# Designing a minibinder against glutathione S-transferase

The target is a glutathione S-transferase from Pseudomonadota.

Target sequence: MTQQPVITTFGWVPEFARGLVRDMRPRWAFEEVGQPYAVDYIDIPFSKTPPHRAFQPFGQVPTYRDDEGEIFESGAIVLHIAARAGKLIPADTAGRMKAIQWLISALNTVEPRVMALLINDVFEADQSWSQDRRPTVLETLDSGLTDLAAALGDKTWLDGDIFTVGDLMMVSVLGGLRNTGVLDRHPGIAAYVQRGEARPAHRKAMADHLAALQATAA

Starting binder sequence: GSRRRLRRLFRRHRHYGDEYAFQWELFMELADLLEELQEQLREAIENGADPEEIRRLQRQLREVMRALFYLIFGGDFEDIDVEEVIRRIRRQ

A model of the two together, with the target as the first chain:
């Protein structure tokens, strides 16, 4: 018997958070590999409860389950989806190591700098420290994007001609900058993000993500 | 409309206890307050309200958004005084 994999995510978020919830990452991975999946919707208060924390101890989404078990962390979920399908990860050891390196870099190096800017400019913009802190936040982010652009160079994807889980995660993280103006200073990164987001799988996953968050009009 | 799914999810999960039910009620009030502030700000701008009133509404809206953002991205109700945020804004 083969059960569809299931991800757990929020059934509602306020409008400012639509497109930012990280269930987009596994949704995109499923579409890239052609794996049908189901979604189990929870509310935000439920994510803080012991039943949910038994699977995600930090009270977050997404989580993932299939016939082999249950995991959390969007990077681990994306890796698992790709590995099960035999797609998005090169088969050779060197290629696999590089794809994982980029996925971890997206989450560990790039995403913290993206989130620092969003927190500073959106949620703390009225605080006195926001203006004082902003130049350092931007400098750290811009420095990282300059380094990333140099590493990307003229390549289509981070590891060359093949789109991998590294690109999936990096594009997902960089998408948080879309409405900030930052990508205007980094045209190579802007083009890279647009290239990833133009993939049919990304368009399908994003449409489903947003429709689910907007589909309660009935 | 968008909140019908929230109420359906609550009905599905309400058996998980009084703490969840209380936090759910706070969350619903916070979400209601967000919508109320957005509408008040829209009306204030359309009616040409005093700039100080518009700035006050913007600050209140940001405070509610900050609380919701924290909860969405892993914060806990114990780490945010959601009741105090709601109480302070409702008194104005």
């Amino acid at each position: 018997m083969t059960q569809q994999p299931v991800i757990t995510t929020f059934g509602w978020v306020p409008e400012f958070a639509r497109g930012l919830v990280r269930d987009m990452r596994p949704r995109w991975a499923f579409e890239e590999v052609g794996q049908p999946y189901a979604v189990d919707y929870i509310d935000i208060p439920f994510s803080k409860t012991p039943p949910h924390r038994a699977f995600q101890p930090f009270g977050q989404v997404p989580t993932y389950r299939d016939d082999e078990g249950e995991i959390f962390e969007s990077g681990a979920i994306v890796l698992h989806i790709a590995a099960r399908a035999g797609k998005l990860i090169p088969a050779d050891t060197a290629g696999r190591m590089k794809a994982i390196q980029w996925l971890i870099s997206a989450l560990n190096t790039v995403e913290p700098r993206v989130m620092a800017l969003l927190i500073n400019d959106v949620f703390e913009a009225d605080q006195s420290w926001s203006q004082d802190r902003r130049p350092t936040v931007l400098e750290t982010l811009d420095s990282g994007l300059t380094d990333l652009a140099a590493a990307l160079g003229d390549k289509t994807w981070l590891d060359g001609d093949i789109f991998t889980v590294g690109d999936l995660m990096m594009v997902s993280v960089l998408g948080g900058l879309r409405n900030t103006g930052v990508l205007d200073r980094h045209p190579g990164i802007a083009a890279y993000v647009q290239r990833g987001e133009a993939r049919p799988a990304h368009r399908k996953a994003m449409a489903d993500h947003l429709a689910a968050l907007q589909a309660t009009a009935a | 409309g968008s909140r019908r799914r929230l109420r359906r999810l609550f009905r599905r999960h309400r058996h998980y206890g009084d703490e969840y039910a209380f936090q759910w009620e706070l969350f619903m009030e916070l979400a209601d307050l967000l919508e109320e502030l957005q509408e008040q700000l829209r009306e204030a701008i359309e009616n040409g309200a005093d700039p100080e009133e518009i700035r006050r509404l913007q600050r209140q809206l940001r405070e509610v958004m900050r609380a919701l953002f924290y909860l969405i991205f892993g914060g806990d109700f114990e780490d945010i005084d959601v009741e105090e945020v709601i109480r302070r804004i409702r008194r104005q």

All structures and outcomes here are computed rather than measured, and real binding may differ.

## 1. G1D, R4V and R5K

The starting binder is the first template. At its N-terminus, Gly1 hydrogen-bonds to the target's Thr216, and Arg4 grazes the same tail. Arg5 lies against target Gly11, Tyr41 and Thr216 and bonds to the Ala212 backbone.

Predicted binding is unchanged, so the template stays. Asp1 and Val4 contribute little, while Lys5 bonds to the backbone of target Gly11 and Ala212, apparently an adequate substitute for arginine.

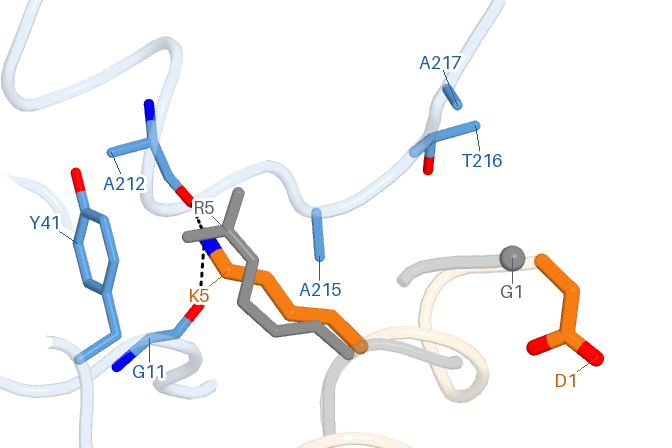
R5K and G1D near target Gly11, Tyr41, Ala212 and Thr216, with old side chains gray, new ones orange and target residues blue. Here and below, any dashes link polar atoms that lie close in one sampled model; the text counts only contacts that most of the models share.

## 2. L68K, F69Y and G75A

In binder helix 3, Leu68 touches target Pro14 and Phe16, and Phe69 sits among Phe16, Met115, Ile119 and Phe123. The binder's Gly75 makes a backbone hydrogen bond to target Lys48.

This variant is predicted to impair binding severely and is discarded. The model cannot place it reliably on the target. A charged lysine against a nonpolar surface is a plausible cause, but the mutations cannot be separated.

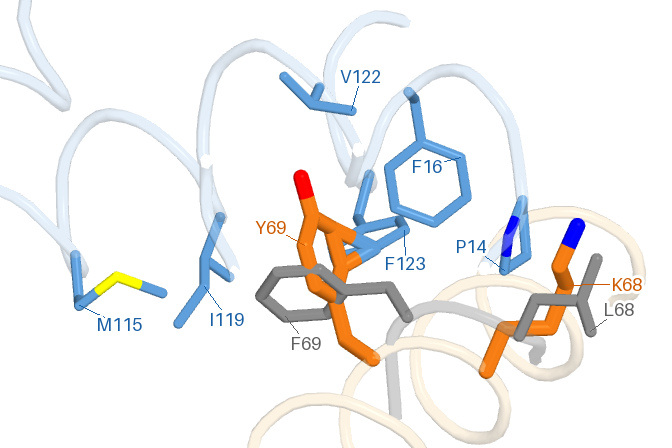
F69Y and L68K beside target Pro14, Phe16, Met115, Ile119 and Phe123.

## 3. F69T and F77L

Two binder rings are replaced: Phe69 in the hydrophobic patch, and Phe77, which rests on target Pro45 and Lys48.

The pair is predicted to impair binding and is dropped. Thr69 reaches only target Phe123, and Leu77 finds no stable partner. Threonine is probably too small to cover the patch, though Leu77 may share the cost.

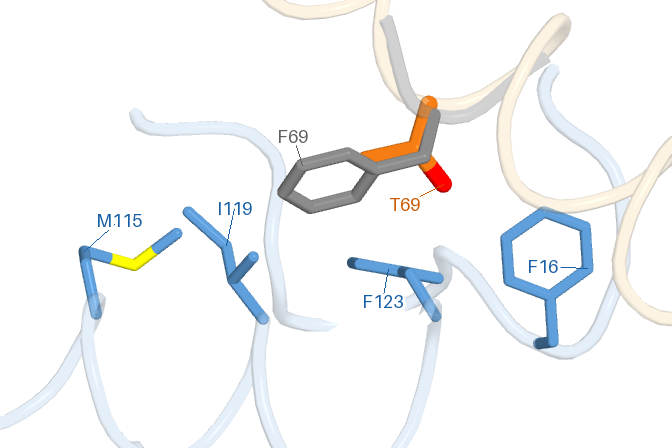
F69T beside target Phe16, Met115, Ile119 and Phe123.

## 4. S2L

Ser2, in binder helix 1, hydrogen-bonds to target Trp12 and, through its backbone, to Thr216.

The model expects no real change, and serine stays. Leu2 lies against Trp12, seemingly an even trade of polar bonds for nonpolar contact.

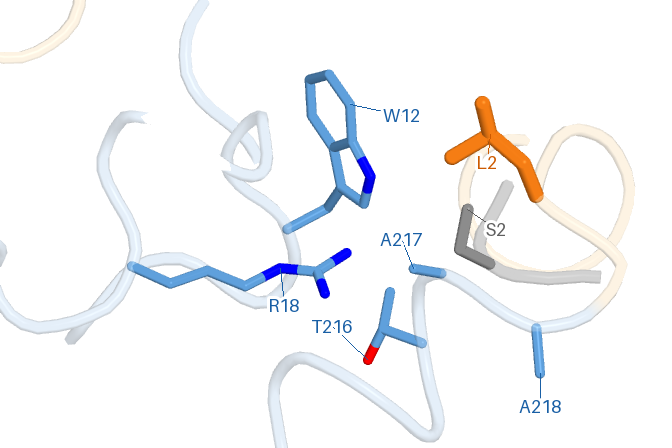
S2L near target Trp12 and Thr216.

## 5. H13S, F27M and M65K

Each binder helix changes. His13 touches target Ile42 and Phe46, Phe27 touches Trp12, Ile44 and Pro45, and Met65 touches Phe16 and Phe123.

Binding is predicted to hold level, and the mutations are not kept. Ser13 retains only Phe46, while Met27 and Lys65 keep their predecessors' partners, probably because both offer long, flexible chains. The binder's Arg62 and Arg66 lose polar bonds to the target without evident cost.

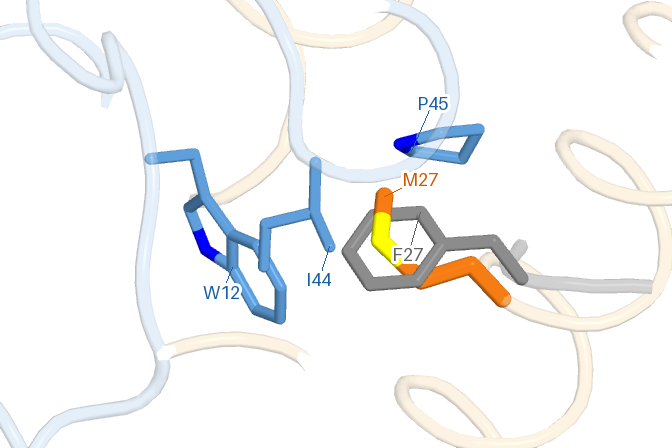
F27M against target Trp12, Ile44 and Pro45.

## 6. R12L and F77Y

The binder's Arg12 forms a salt bridge with target Asp40 and bonds to the Tyr41 backbone. Its Phe77 lies on target Pro45 and Lys48.

The predicted effect is neutral, leaving the template as it is. Yet neither new residue holds a contact, and binder Gly75 and Asp76 lose their bonds to target Lys48 and Arg53. These interactions may be dispensable, or offset by new ones, such as a hydrogen bond from binder Tyr70 to target Glu124.

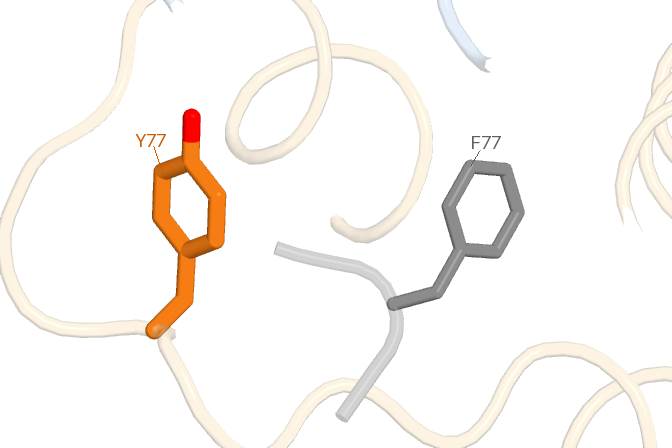
F77Y with the old binder overlaid on the new pose, where no target residue is near enough to draw.

## 7. R4A and R59T

Both binder arginines are peripheral: Arg4 brushes target Thr216 and Ala218, and Arg59 brushes Asp126.

Predicted binding stays about the same, as does the template. Ala4 makes no lasting contact and Thr59 remains marginal, so there was probably little to lose.

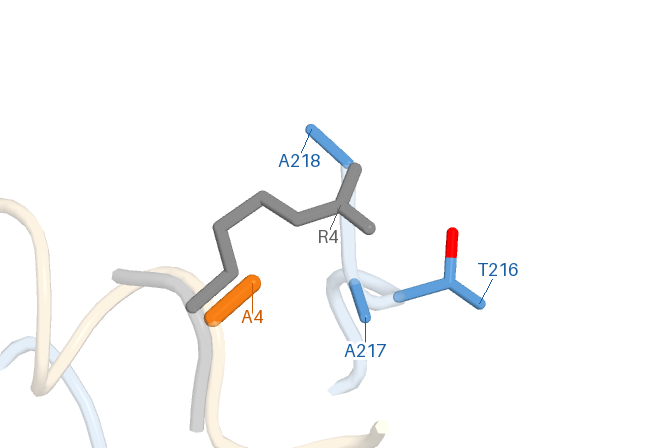
R4A near target Thr216, Ala217 and Ala218.

## 8. F73E

Phe73, at the end of binder helix 3, lies against target Leu20 and Arg22, and its backbone bonds to Gln60.

This mutation is predicted to improve binding, and the variant becomes the template. Glu73 keeps the backbone bond and forms a salt bridge with Arg22, while binder Phe69 picks up Leu20. The likely lesson is that a ring lying against an arginine can be bettered by a side chain that answers its charge.

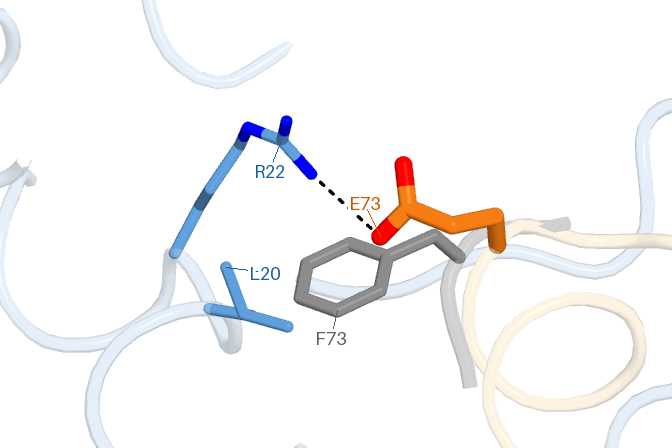
F73E beside target Leu20 and Arg22.

## 9. R62K and G74D

The binder's Arg62 bonds to the backbone of target Val122 and touches Ala125 and Asp126. Its Gly74 skims target Lys48 and Phe58 through Gln60.

Together these are predicted to impair binding and are set aside. Lys62 keeps the bond but loses Ala125, and Asp74 gains no firm partner. Binder Met65 also slips off target Phe123. Glycine may allow a turn that aspartate strains, though neither mutation is isolated.

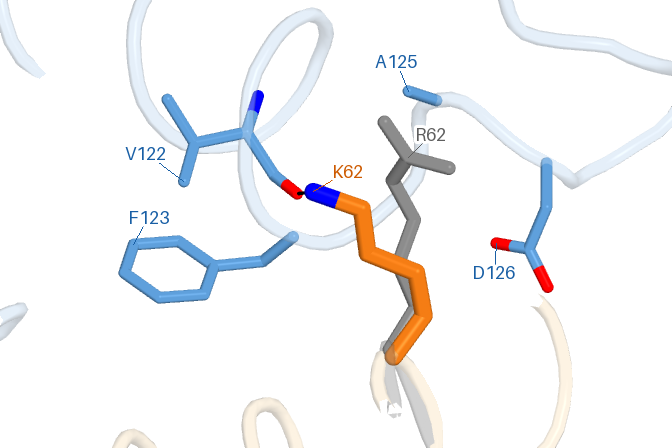
R62K near target Val122, Phe123, Ala125 and Asp126.

## 10. E73P

The binder's Glu73 pairs with target Arg22 and holds Gln60 through its backbone.

Proline is predicted to impair binding sharply, so glutamate stays. The Gln60 bond survives, but the salt bridge is gone. Proline also lacks an amide hydrogen and may distort the helix end, adding to the loss.

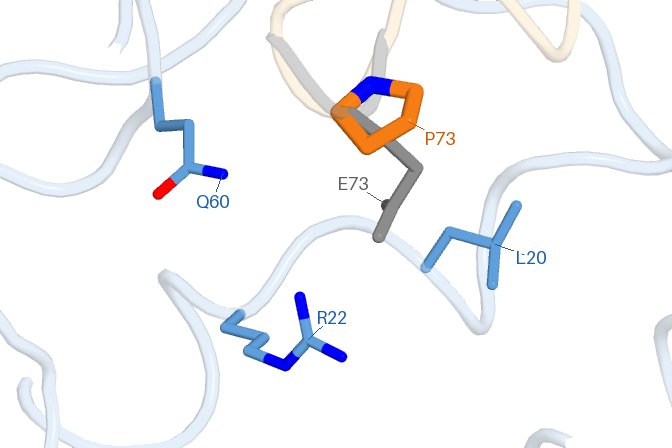
E73P beside target Leu20, Arg22 and Gln60.

## 11. F69Y

The binder's Phe69 now contacts target Leu20, Met115, Ile119 and Phe123.

Adding a hydroxyl makes no appreciable predicted difference, and phenylalanine is retained. Tyr69 keeps the same partners, suggesting that either ring fills the patch. Although the template has since changed, this points toward L68K or G75A as the trouble in variant 2.

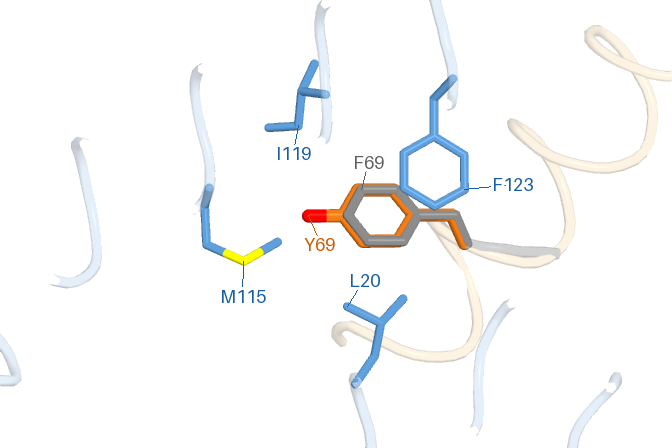
F69Y among target Leu20, Met115, Ile119 and Phe123.

## 12. W24M, M65R and E73F

The binder's Trp24 touches target Pro45, its Met65 touches Phe16 and Phe123, and its Glu73 pairs with Arg22.

The combination is predicted to impair binding and is not adopted. Met24 and Arg65 preserve the old contacts, with Met24 adding target Asp43. Phe73 returns to Leu20 and Arg22 without a salt bridge. Given variant 8, that reversal is the likeliest cause.

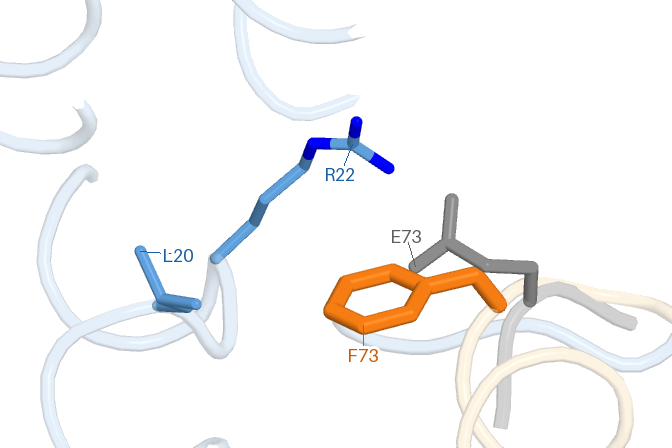
E73F beside target Leu20 and Arg22.

## 13. L71H, G74S and G75A

These mutations span the exit from binder helix 3. The backbones of Leu71 and Gly75 bond to target Lys48, while Gly74 only grazes the surface.

The prediction is that they impair binding, so the template stands. His71 keeps its bond and adds target Ile44, and Ser74 bonds to Lys48, Phe58 and Gly59, but Ala75 loses contact. Binder Trp24 and Leu34 also leave target Pro45 and Pro14. Extra hydrogen bonds may not repay lost packing and a stiffer turn.

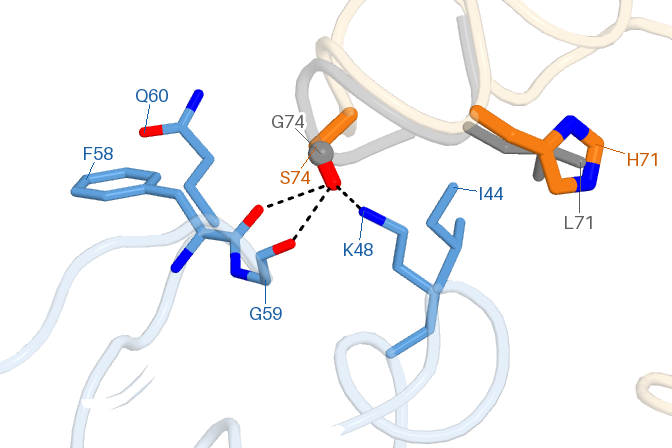
G74S and L71H near target Ile44, Lys48, Phe58, Gly59 and Gln60.

## 14. S2F and H13F

In the current template, binder Ser2 hardly reaches the target's tail, and His13 touches only target Phe46.

The two rings are predicted to improve binding and are carried forward. Phe2 rests on target Trp12, and Phe13 spans Ile42 and Phe46. Both plausibly bury more nonpolar surface. Leu2 reached Trp12 earlier without benefit, so that contact alone may not suffice, and the credit cannot be divided.

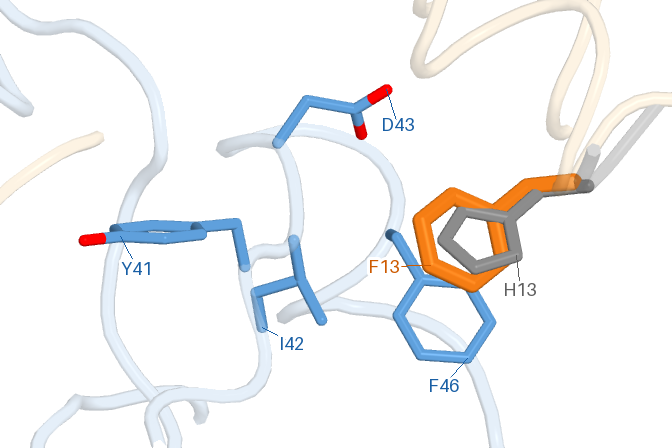
H13F beside target Tyr41, Ile42, Asp43 and Phe46.

## 15. L68T, Y70L and D79E

The binder's Leu68 touches target Phe16, whereas Tyr70 and Asp79 have no steady partners.

This set is predicted to improve binding and becomes the template. Thr68 contacts target Pro14 as well as Phe16, while Leu70 and Glu79 stay off the interface. Binder Arg62 takes over from Arg66 in a salt bridge with target Asp126. A small shift of helix 3 may be responsible, but the contacts give no clear explanation.

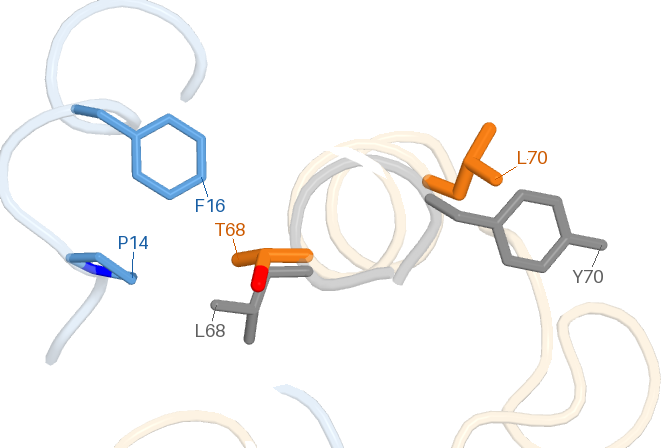
L68T and Y70L, with target Pro14 and Phe16.

## 16. Y20I

Tyr20, in binder helix 2, hydrogen-bonds to target Asp43 and nestles against Asp43, Pro45, Phe46 and Thr49.

Isoleucine is predicted to impair binding greatly and is not kept. It still touches Pro45, Phe46 and Thr49 but loses Asp43 entirely. Tyrosine's long ring and hydroxyl probably anchor this site together.

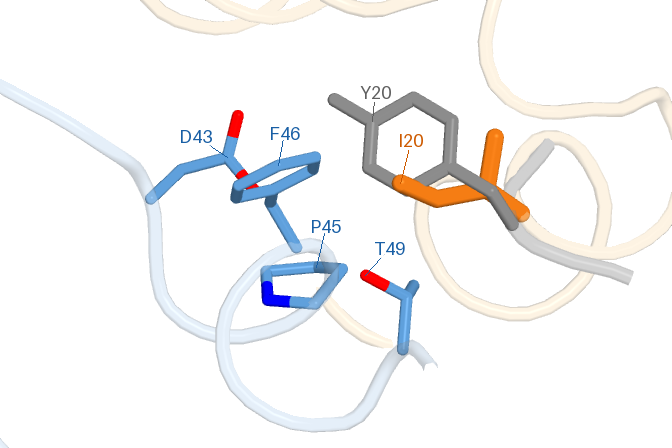
Y20I beside target Asp43, Pro45, Phe46 and Thr49.

## 17. R12I and F77P

The binder's Arg12 engages target Asp40 and Tyr41, and its Phe77 covers Ile44, Pro45 and Lys48.

These mutations are predicted to impair binding and are dropped. Ile12 has no stable contact, Pro77 keeps only Lys48, and binder Gly75 and Asp76 lose their bonds. Similar losses were tolerated in variant 6, so contacts alone do not explain this. Proline may constrain the loop, or branched isoleucine may suit helix 1 poorly.

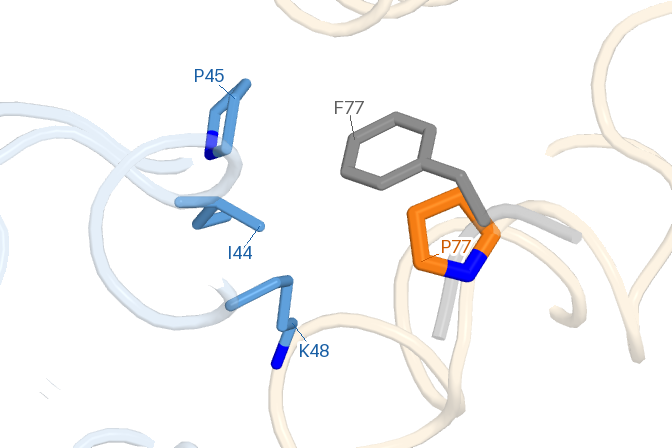
F77P near target Ile44, Pro45 and Lys48.

## What the predictions favor

The best design is variant 15, carrying S2F, H13F, L68T, Y70L, F73E and D79E. It is predicted to bind far better than the start, with a confidently modelled interface.

Final binder sequence: GFRRRLRRLFRRFRHYGDEYAFQWELFMELADLLEELQEQLREAIENGADPEEIRRLQRQLREVMRATFLLIEGGDFEEIDVEEVIRRIRRQ

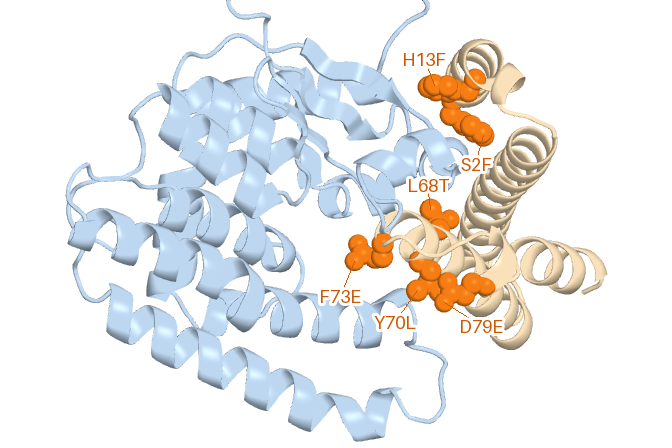
The final complex, with the target pale blue, the binder pale orange and side chains differing from the start as orange spheres.

The clearest preferences are for tyrosine at binder position 20, bonding to target Asp43 while covering Pro45 and Phe46, and glutamate at 73, facing target Arg22. Position 69 appears to need an aromatic ring over target Leu20, Met115, Ile119 and Phe123.

With less certainty, the predictions favor phenylalanines at binder positions 2 and 13, against target Trp12 and Ile42/Phe46, and a compact, uncharged residue at 68, beside Pro14 and Phe16. Flexible chains are tolerated at binder positions 27 and 65, and the contacts of 1, 4 and 12 seem to matter little.

The model disfavors isoleucine at binder position 20 and proline at 73 most clearly. On evidence from combined mutations, it also argues against lysine at 68, a small residue at 69, proline at 77 and replacing the glycines at 74 and 75.